# Changing a nanobody against an Actinotignum HNH endonuclease family protein

The surface this nanobody covers is a mostly helical patch, bordered by loops, where aromatic and aliphatic side chains lie beside charged ones. It belongs to an HNH endonuclease family protein from Actinotignum, and the sequence shown may be just one domain. All structures and shifts in binding described here are computed by a model that rates predicted interfaces, and none is measured.

Target sequence: MLRRDLAGVTFWSGKSTPPGCVVATGTLRDPYSGTEISFDRARAPEAVTIDHVVALYDAWRAGAQDWDADTRAQFATDPLNLLAVSGAANKEKGHATAAQWLPDNPAFVCEYAARQVAVKRAYGLRVDDDERHALHEVLSDCVR

Starting nanobody: EVQLVESGGGLVQAGGSLRLSCVASGINLRSNLTAWYRQPPGNERDWVATIVSDYTDYADSVKGRFTVSRDNAKNTLYLQMNSLEPEDTATYYCWDFLHDIWGQGTLVTVSS

The predicted pose of the binder on its target:
Amino acid sequence: MLRRDLAGVTFWSGKSTPPGCVVATGTLRDPYSGTEISFDRARAPEAVTIDHVVALYDAWRAGAQDWDADTRAQFATDPLNLLAVSGAANKEKGHATAAQWLPDNPAFVCEYAARQVAVKRAYGLRVDDDERHALHEVLSDCVR
Amino acid sequence: EVQLVESGGGLVQAGGSLRLSCVASGINLRSNLTAWYRQPPGNERDWVATIVSDYTDYADSVKGRFTVSRDNAKNTLYLQMNSLEPEDTATYYCWDFLHDIWGQGTLVTVSS
């Protein structure tokens, strides 16, 4: 995810680390806040984190407890549900549904809602009424 | 590779307490969903408790008696079990949701 989502990346060149496997530095245009963040793993490894767009606890309560091993493996690596974001925005989001939290960045809120729907549909996860209404409201404004 | 290792099980009298540990390697427990399950003798594994970030959840049968916690510096999950009952006798497992990895288990026996 960091390689996909960051610009200007550098990598660890350690003896036991294959080239291009561990991102050491880079720049993130944080999709959640809309701000630019300089990432330096050596100085502040938590400034950028990989978020599950549908949060793990939300998925757990919505049906993931009942998944088989193949579904879990697919979910664990699904790039649709994985996103590099600021650590600060990720902490604020926590495990909220779209009814409880949306990104501050207006340029990303439509993609966020679309990912929420796509992941929940693809993995058969339940959506409660408040969440459904919130997603509908967001996505209604995103057409065109 | 991800590995989970439980410890702290043993024989305890009813009303007693135990603390179980689960040491993780290959993953960072801070951002993962992890859980405790237990398998009573001759039965299937039952969910006990879940922890992810600052959120915890418990099965009704253990609510108020068991507490799950995490030490991020030691990458270790804990299960504090108080007011133990004979019905709590089981092999206790920790489990990582994303990797579907189980520990080897630790046996807890509660005698009356």

Residues are numbered sequentially along each chain, not by an antibody scheme. In the starting model, the binder's L33, W47, T50, W95 and F97 gather around target W60, while L98 joins L33 and F97 against target L56. In the binder's CDR2 loop, V52 and Y55 lie against target Y57 and H95, and S53 also touches that histidine. Each mutant is made from, and compared with, the best design so far.

## D to S at position 100

The first mutant changes D to S at position 100, in CDR3, and predicted affinity rises. The binder's aspartate forms a salt bridge with target R72, which serine replaces with a hydrogen bond to the same arginine.

Giving up a charge pair may look costly, but a carboxylate pays heavily to shed its water. A small, neutral hydroxyl may satisfy the arginine at a lower price. S100 is carried forward.

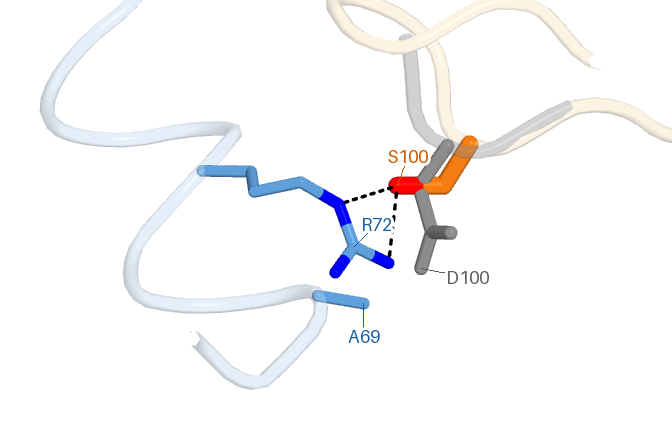
D to S at binder position 100 beside target A69 and R72, with the old side chain gray, the new one orange and target residues blue. The close-ups each come from a single predicted structure, whose polar contacts are dashed; the text goes by what most predictions agree on, which may be fewer bonds.

## R to M at position 30

Changing R to M at position 30, in CDR1, leaves predicted affinity about level. The arginine makes a salt bridge with target E46, whereas the uncharged methionine finds no lasting partner on the target.

That bridge apparently contributes little, as is common for charge pairs that water can reach. The best design so far keeps R30.

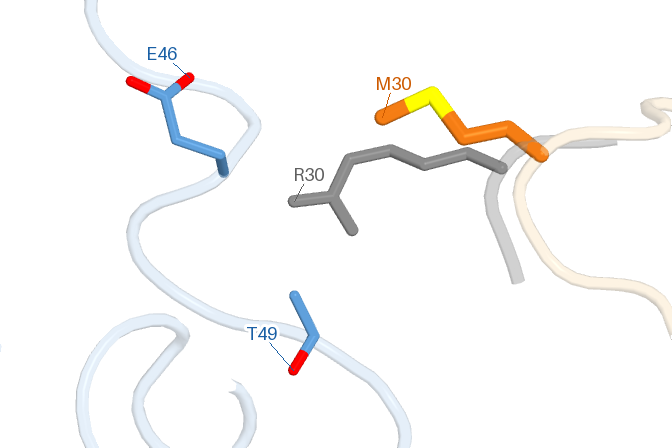
R to M at binder position 30, with target E46 and T49.

## V to Q at position 52

The mutant with V to Q at position 52, in CDR2, is inferior by the score. In the best design so far, the valine rests against target L56 and Y57. With glutamine, the model cannot place the binder with confidence, so there are no new contacts to interpret.

A compact hydrocarbon suits a leucine and an aromatic ring, and a longer side chain ending in a polar amide plausibly fits them less well. V52 stays.

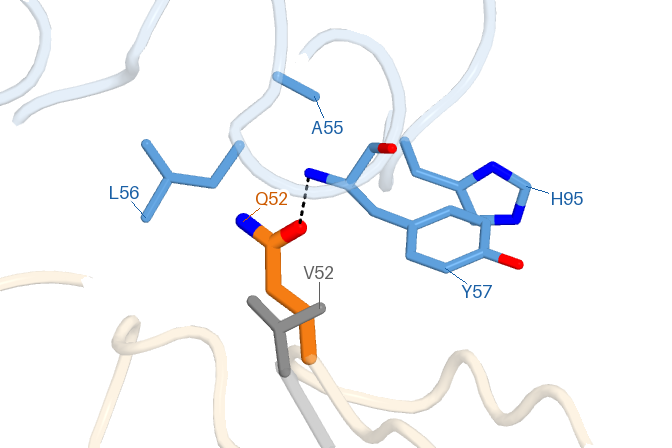
V to Q at binder position 52, with target A55, L56, Y57 and H95.

## L to E at position 33

With L changed to E at position 33, in CDR1, predicted affinity falls sharply. The leucine nestles against target L56 and W60, but the glutamate mutant yields no reliable binding arrangement.

The likely difficulty is that a charge would sit against two hydrophobic side chains, neither of which can neutralize it. The leucine is retained.

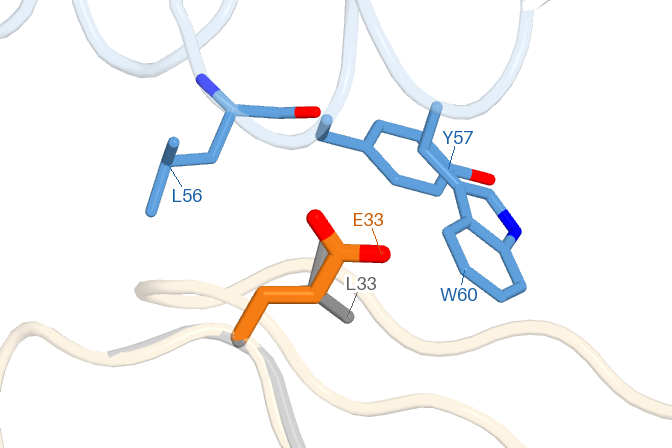
L to E at binder position 33, laid onto the earlier design's pose, with target L56, Y57 and W60.

## Y to L at position 55

Next comes Y to L at position 55, in CDR2, which scores about the same. Leucine leans on target Y57 and H95, just as the tyrosine does.

This suggests that neither the ring nor the hydroxyl is essential, and that a moderately sized hydrophobic surface is enough. With no clear gain, Y55 remains.

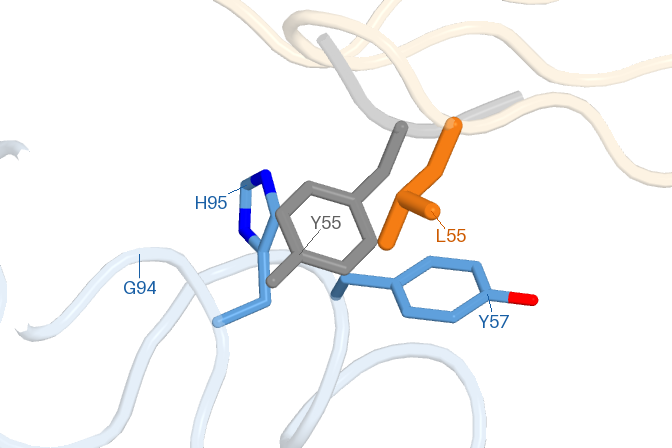
Y to L at binder position 55, with target Y57, G94 and H95.

## S to G at position 31

Predicted affinity rises when S is changed to G at position 31, in CDR1. Both residues only graze target L56, so the contacts do not explain the gain.

Glycine permits backbone angles that other residues disfavor, and it might let the loop settle more comfortably, though this is conjecture. G31 joins S100 in the best design so far.

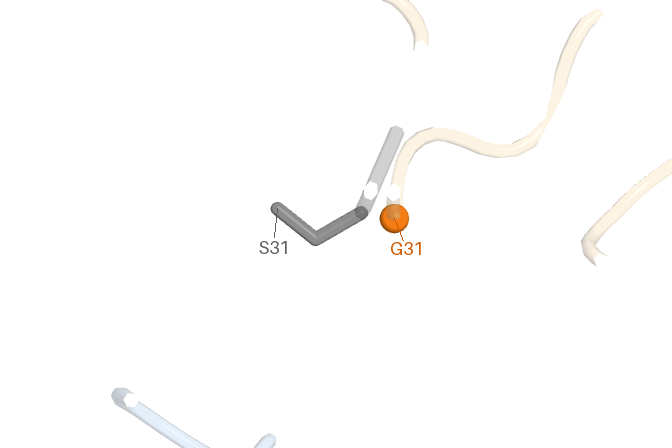
S to G at binder position 31, where no target residue is close enough to be drawn.

## N to A at position 32

The neighboring change, N to A at position 32, gives a mutant that is superior by the score. The asparagine only brushes target L56, and the alanine has no consistent contact with the target.

The larger differences lie elsewhere. Binder S53 gains a hydrogen bond to target H95, and the backbone of binder F97 gains one to target R72. Meanwhile, F97 loses its packing against target L56 and F75, and binder L98 no longer rests on target H52. Trimming the side chain seems to let the binder seat itself a little differently, trading some packing for hydrogen bonds. A32 is carried forward.

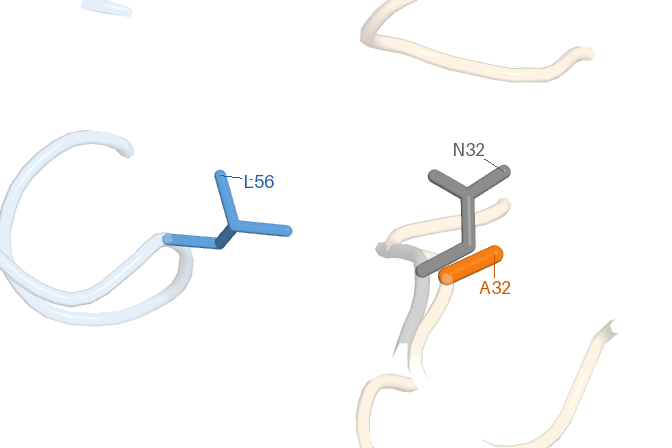
N to A at binder position 32, with target L56.

## L to E at position 33, alongside G31 and A32

Here L to E at position 33 is made in the design that now carries G31 and A32, and the mutant is far inferior by the score. The leucine still lies against target L56 and W60, and glutamate again leaves the model without a trustworthy placement.

Altering the two preceding residues does not appear to make this hydrophobic spot any more welcoming to a charge. L33 is kept.

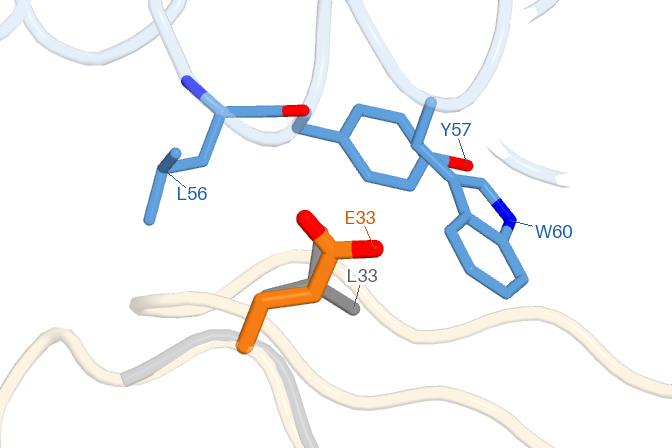
L to E at binder position 33, overlaid on the earlier design's pose, with target L56, Y57 and W60.

## Y to W at position 55

Changing Y to W at position 55 makes predicted affinity fall steeply. At this stage the tyrosine packs against target Y57 alone. Tryptophan reaches both Y57 and H95, but the hydrogen bond from binder S53 to target H95 disappears.

Leucine touched the same two target residues without a penalty, though in an earlier design, so bulk is the likelier problem. The double ring may crowd the histidine and disturb its pairing with the loop. Y55 stays.

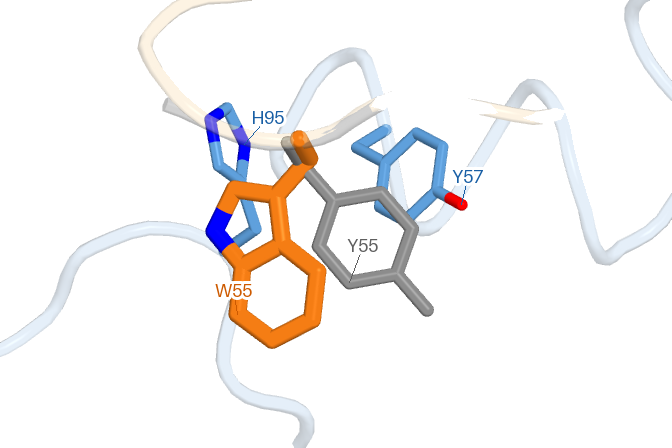
Y to W at binder position 55, with target Y57 and H95.

## D to K at position 57

A change of D to K at position 57, in CDR2, brings a large fall in predicted affinity. The binder's aspartate has only a glancing contact with target Y57, and the lysine mutant has no dependable modelled complex.

So light a contact does not account for the loss. Reversing the charge may upset the local electrostatics or the shape of the loop. The design keeps D57.

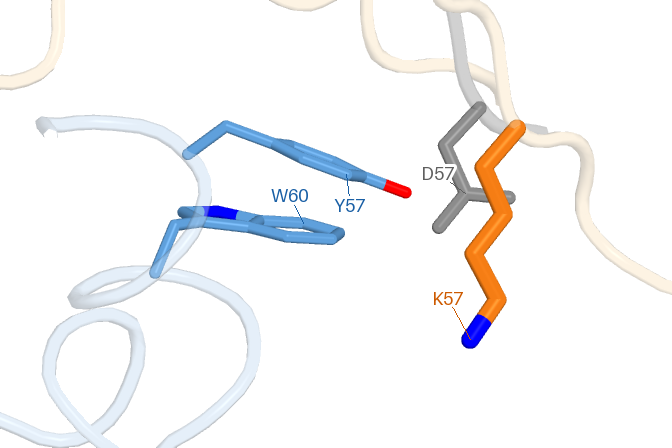
D to K at binder position 57, with target Y57 and W60.

## W to L at position 95

The mutant with W to L at position 95, in CDR3, is much inferior by the score. The binder's tryptophan spans target W60 and R72, whereas leucine holds no stable contact with the target. Two hydrogen bonds also vanish, from binder S53 to target H95 and from the backbone of binder F97 to target R72.

A broad indole ring can pack against both another aromatic and an arginine. Leucine is probably too small to bridge them, and the more distant losses suggest that the tryptophan helps position the whole binder. W95 is retained.

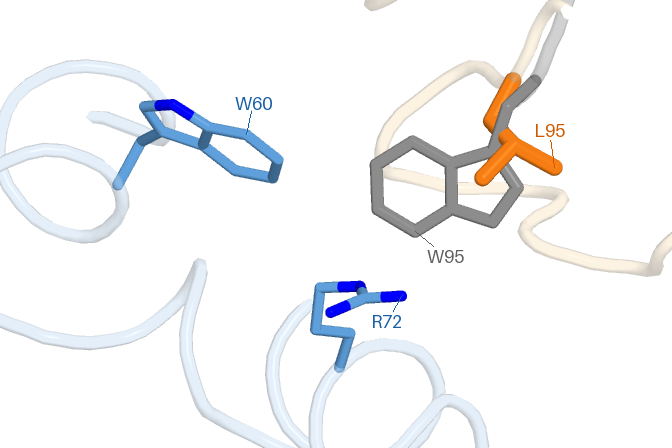
W to L at binder position 95, with target W60 and R72.

## S to D at position 53

With S changed to D at position 53, in CDR2, predicted affinity rises. The serine hydrogen-bonds to target H95, and the aspartate keeps such a bond while also packing against the histidine.

A carboxylate is a strong acceptor for a histidine NH, and it would add charge attraction if the ring were protonated. Either that or the closer packing could explain the gain. D53 is carried forward.

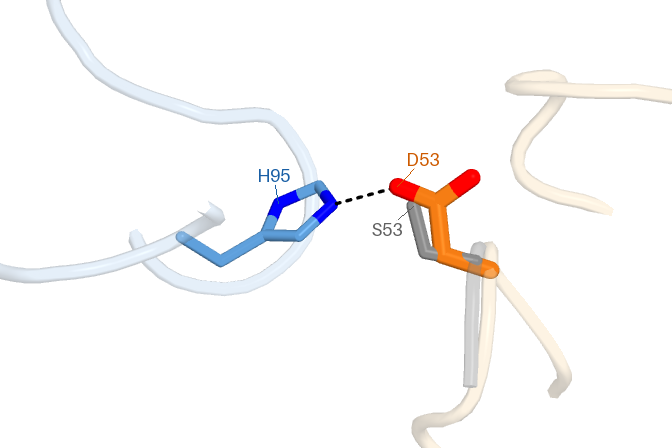
S to D at binder position 53, with target H95.

## T to S at position 50

Predicted affinity falls on changing T to S at position 50, in CDR2. Threonine sits against target W60, and serine keeps that contact while adding a hydrogen bond to the tryptophan.

Serine lacks threonine's methyl group, which presumably gives a snugger fit against the ring. An extra hydrogen bond need not repay lost nonpolar surface. T50 stays.

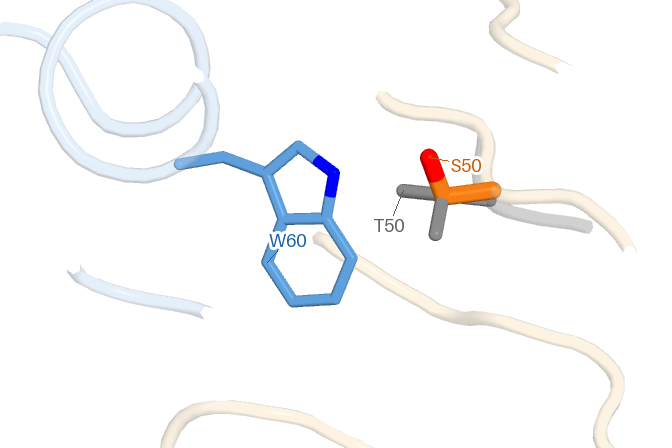
T to S at binder position 50, with target W60.

## S to I at position 100

Changing S to I at position 100 produces a far inferior mutant by the score. The serine's hydrogen bond to target R72 gives way to isoleucine packing against target A69, R72 and A73.

The new side chain touches more of the target, but offers the arginine no polar partner and may crowd the helix. Taken with the earlier aspartate, this points to a preference for something small, polar and uncharged. S100 remains.

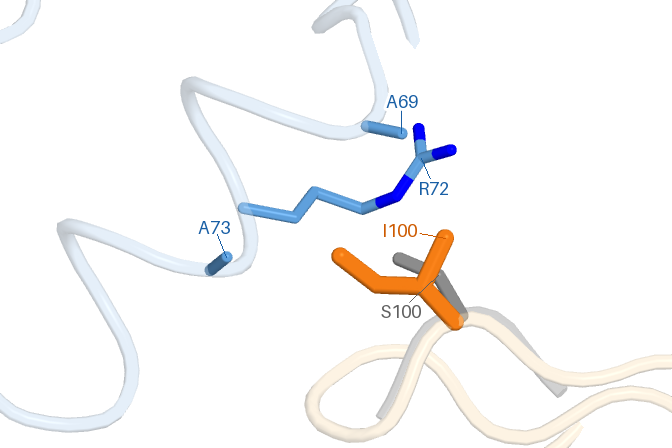
S to I at binder position 100, with target A69, R72 and A73.

## L to I at position 33

For L to I at position 33, predicted affinity falls a long way. Leucine fits against target L56 and W60, yet with its isomer the model settles on no convincing complex.

Charge cannot be the cause this time. Isoleucine branches closer to the backbone, so the position appears to need leucine's shape as well as its hydrophobicity. L33 is kept.

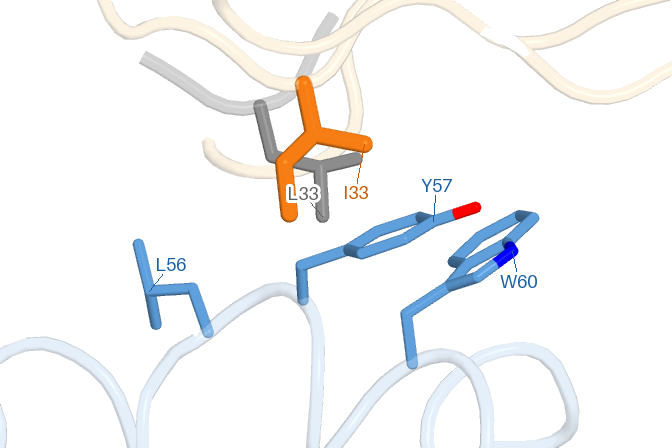
L to I at binder position 33, with target L56, Y57 and W60.

## The resulting design

The overall best design carries four changes: S to G at position 31, N to A at position 32, S to D at position 53 and D to S at position 100. It is far superior to the start by the score, and its interface is modelled with confidence.

Final nanobody: EVQLVESGGGLVQAGGSLRLSCVASGINLRGALTAWYRQPPGNERDWVATIVDDYTDYADSVKGRFTVSRDNAKNTLYLQMNSLEPEDTATYYCWDFLHSIWGQGTLVTVSS

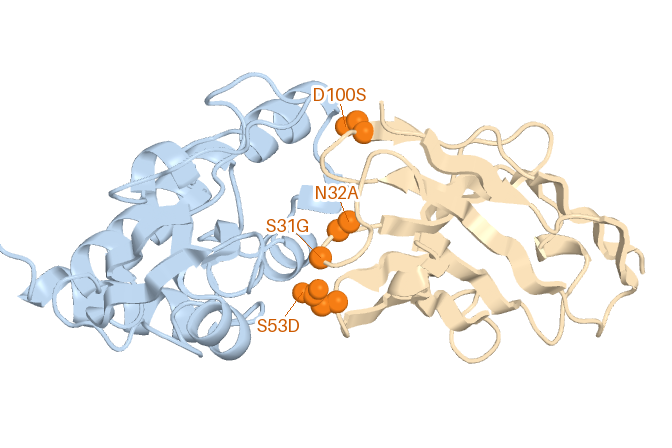
The whole final complex, with the target pale blue, the binder pale orange and the side chains that differ from the start as orange spheres.

## What this target wants from a binder

The predictions favor a closely fitted hydrophobic center over target L56 and W60. On the binder, that means leucine at position 33, threonine at 50 and the large ring of W95. Binder W47, F97 and L98 complete this center, although no mutant tests them. Against target Y57 and H95, the model favors compact, nonpolar valine at binder position 52 and accepts tyrosine or leucine at 55.

Around that center, the favored polar partners are aspartate at binder position 53 for target H95 and serine at 100 for target R72, which also bonds to the backbone of binder F97. Small residues at binder positions 31 and 32 help, apparently indirectly, while the salt bridge from position 30 seems dispensable.

The predictions argue against glutamate or isoleucine at binder position 33, glutamine at 52, lysine at 57, smaller replacements at 50 and 95, and bulkier ones at 55 and 100. On this surface, they favor side chains of matching size and shape over ones that merely add contacts.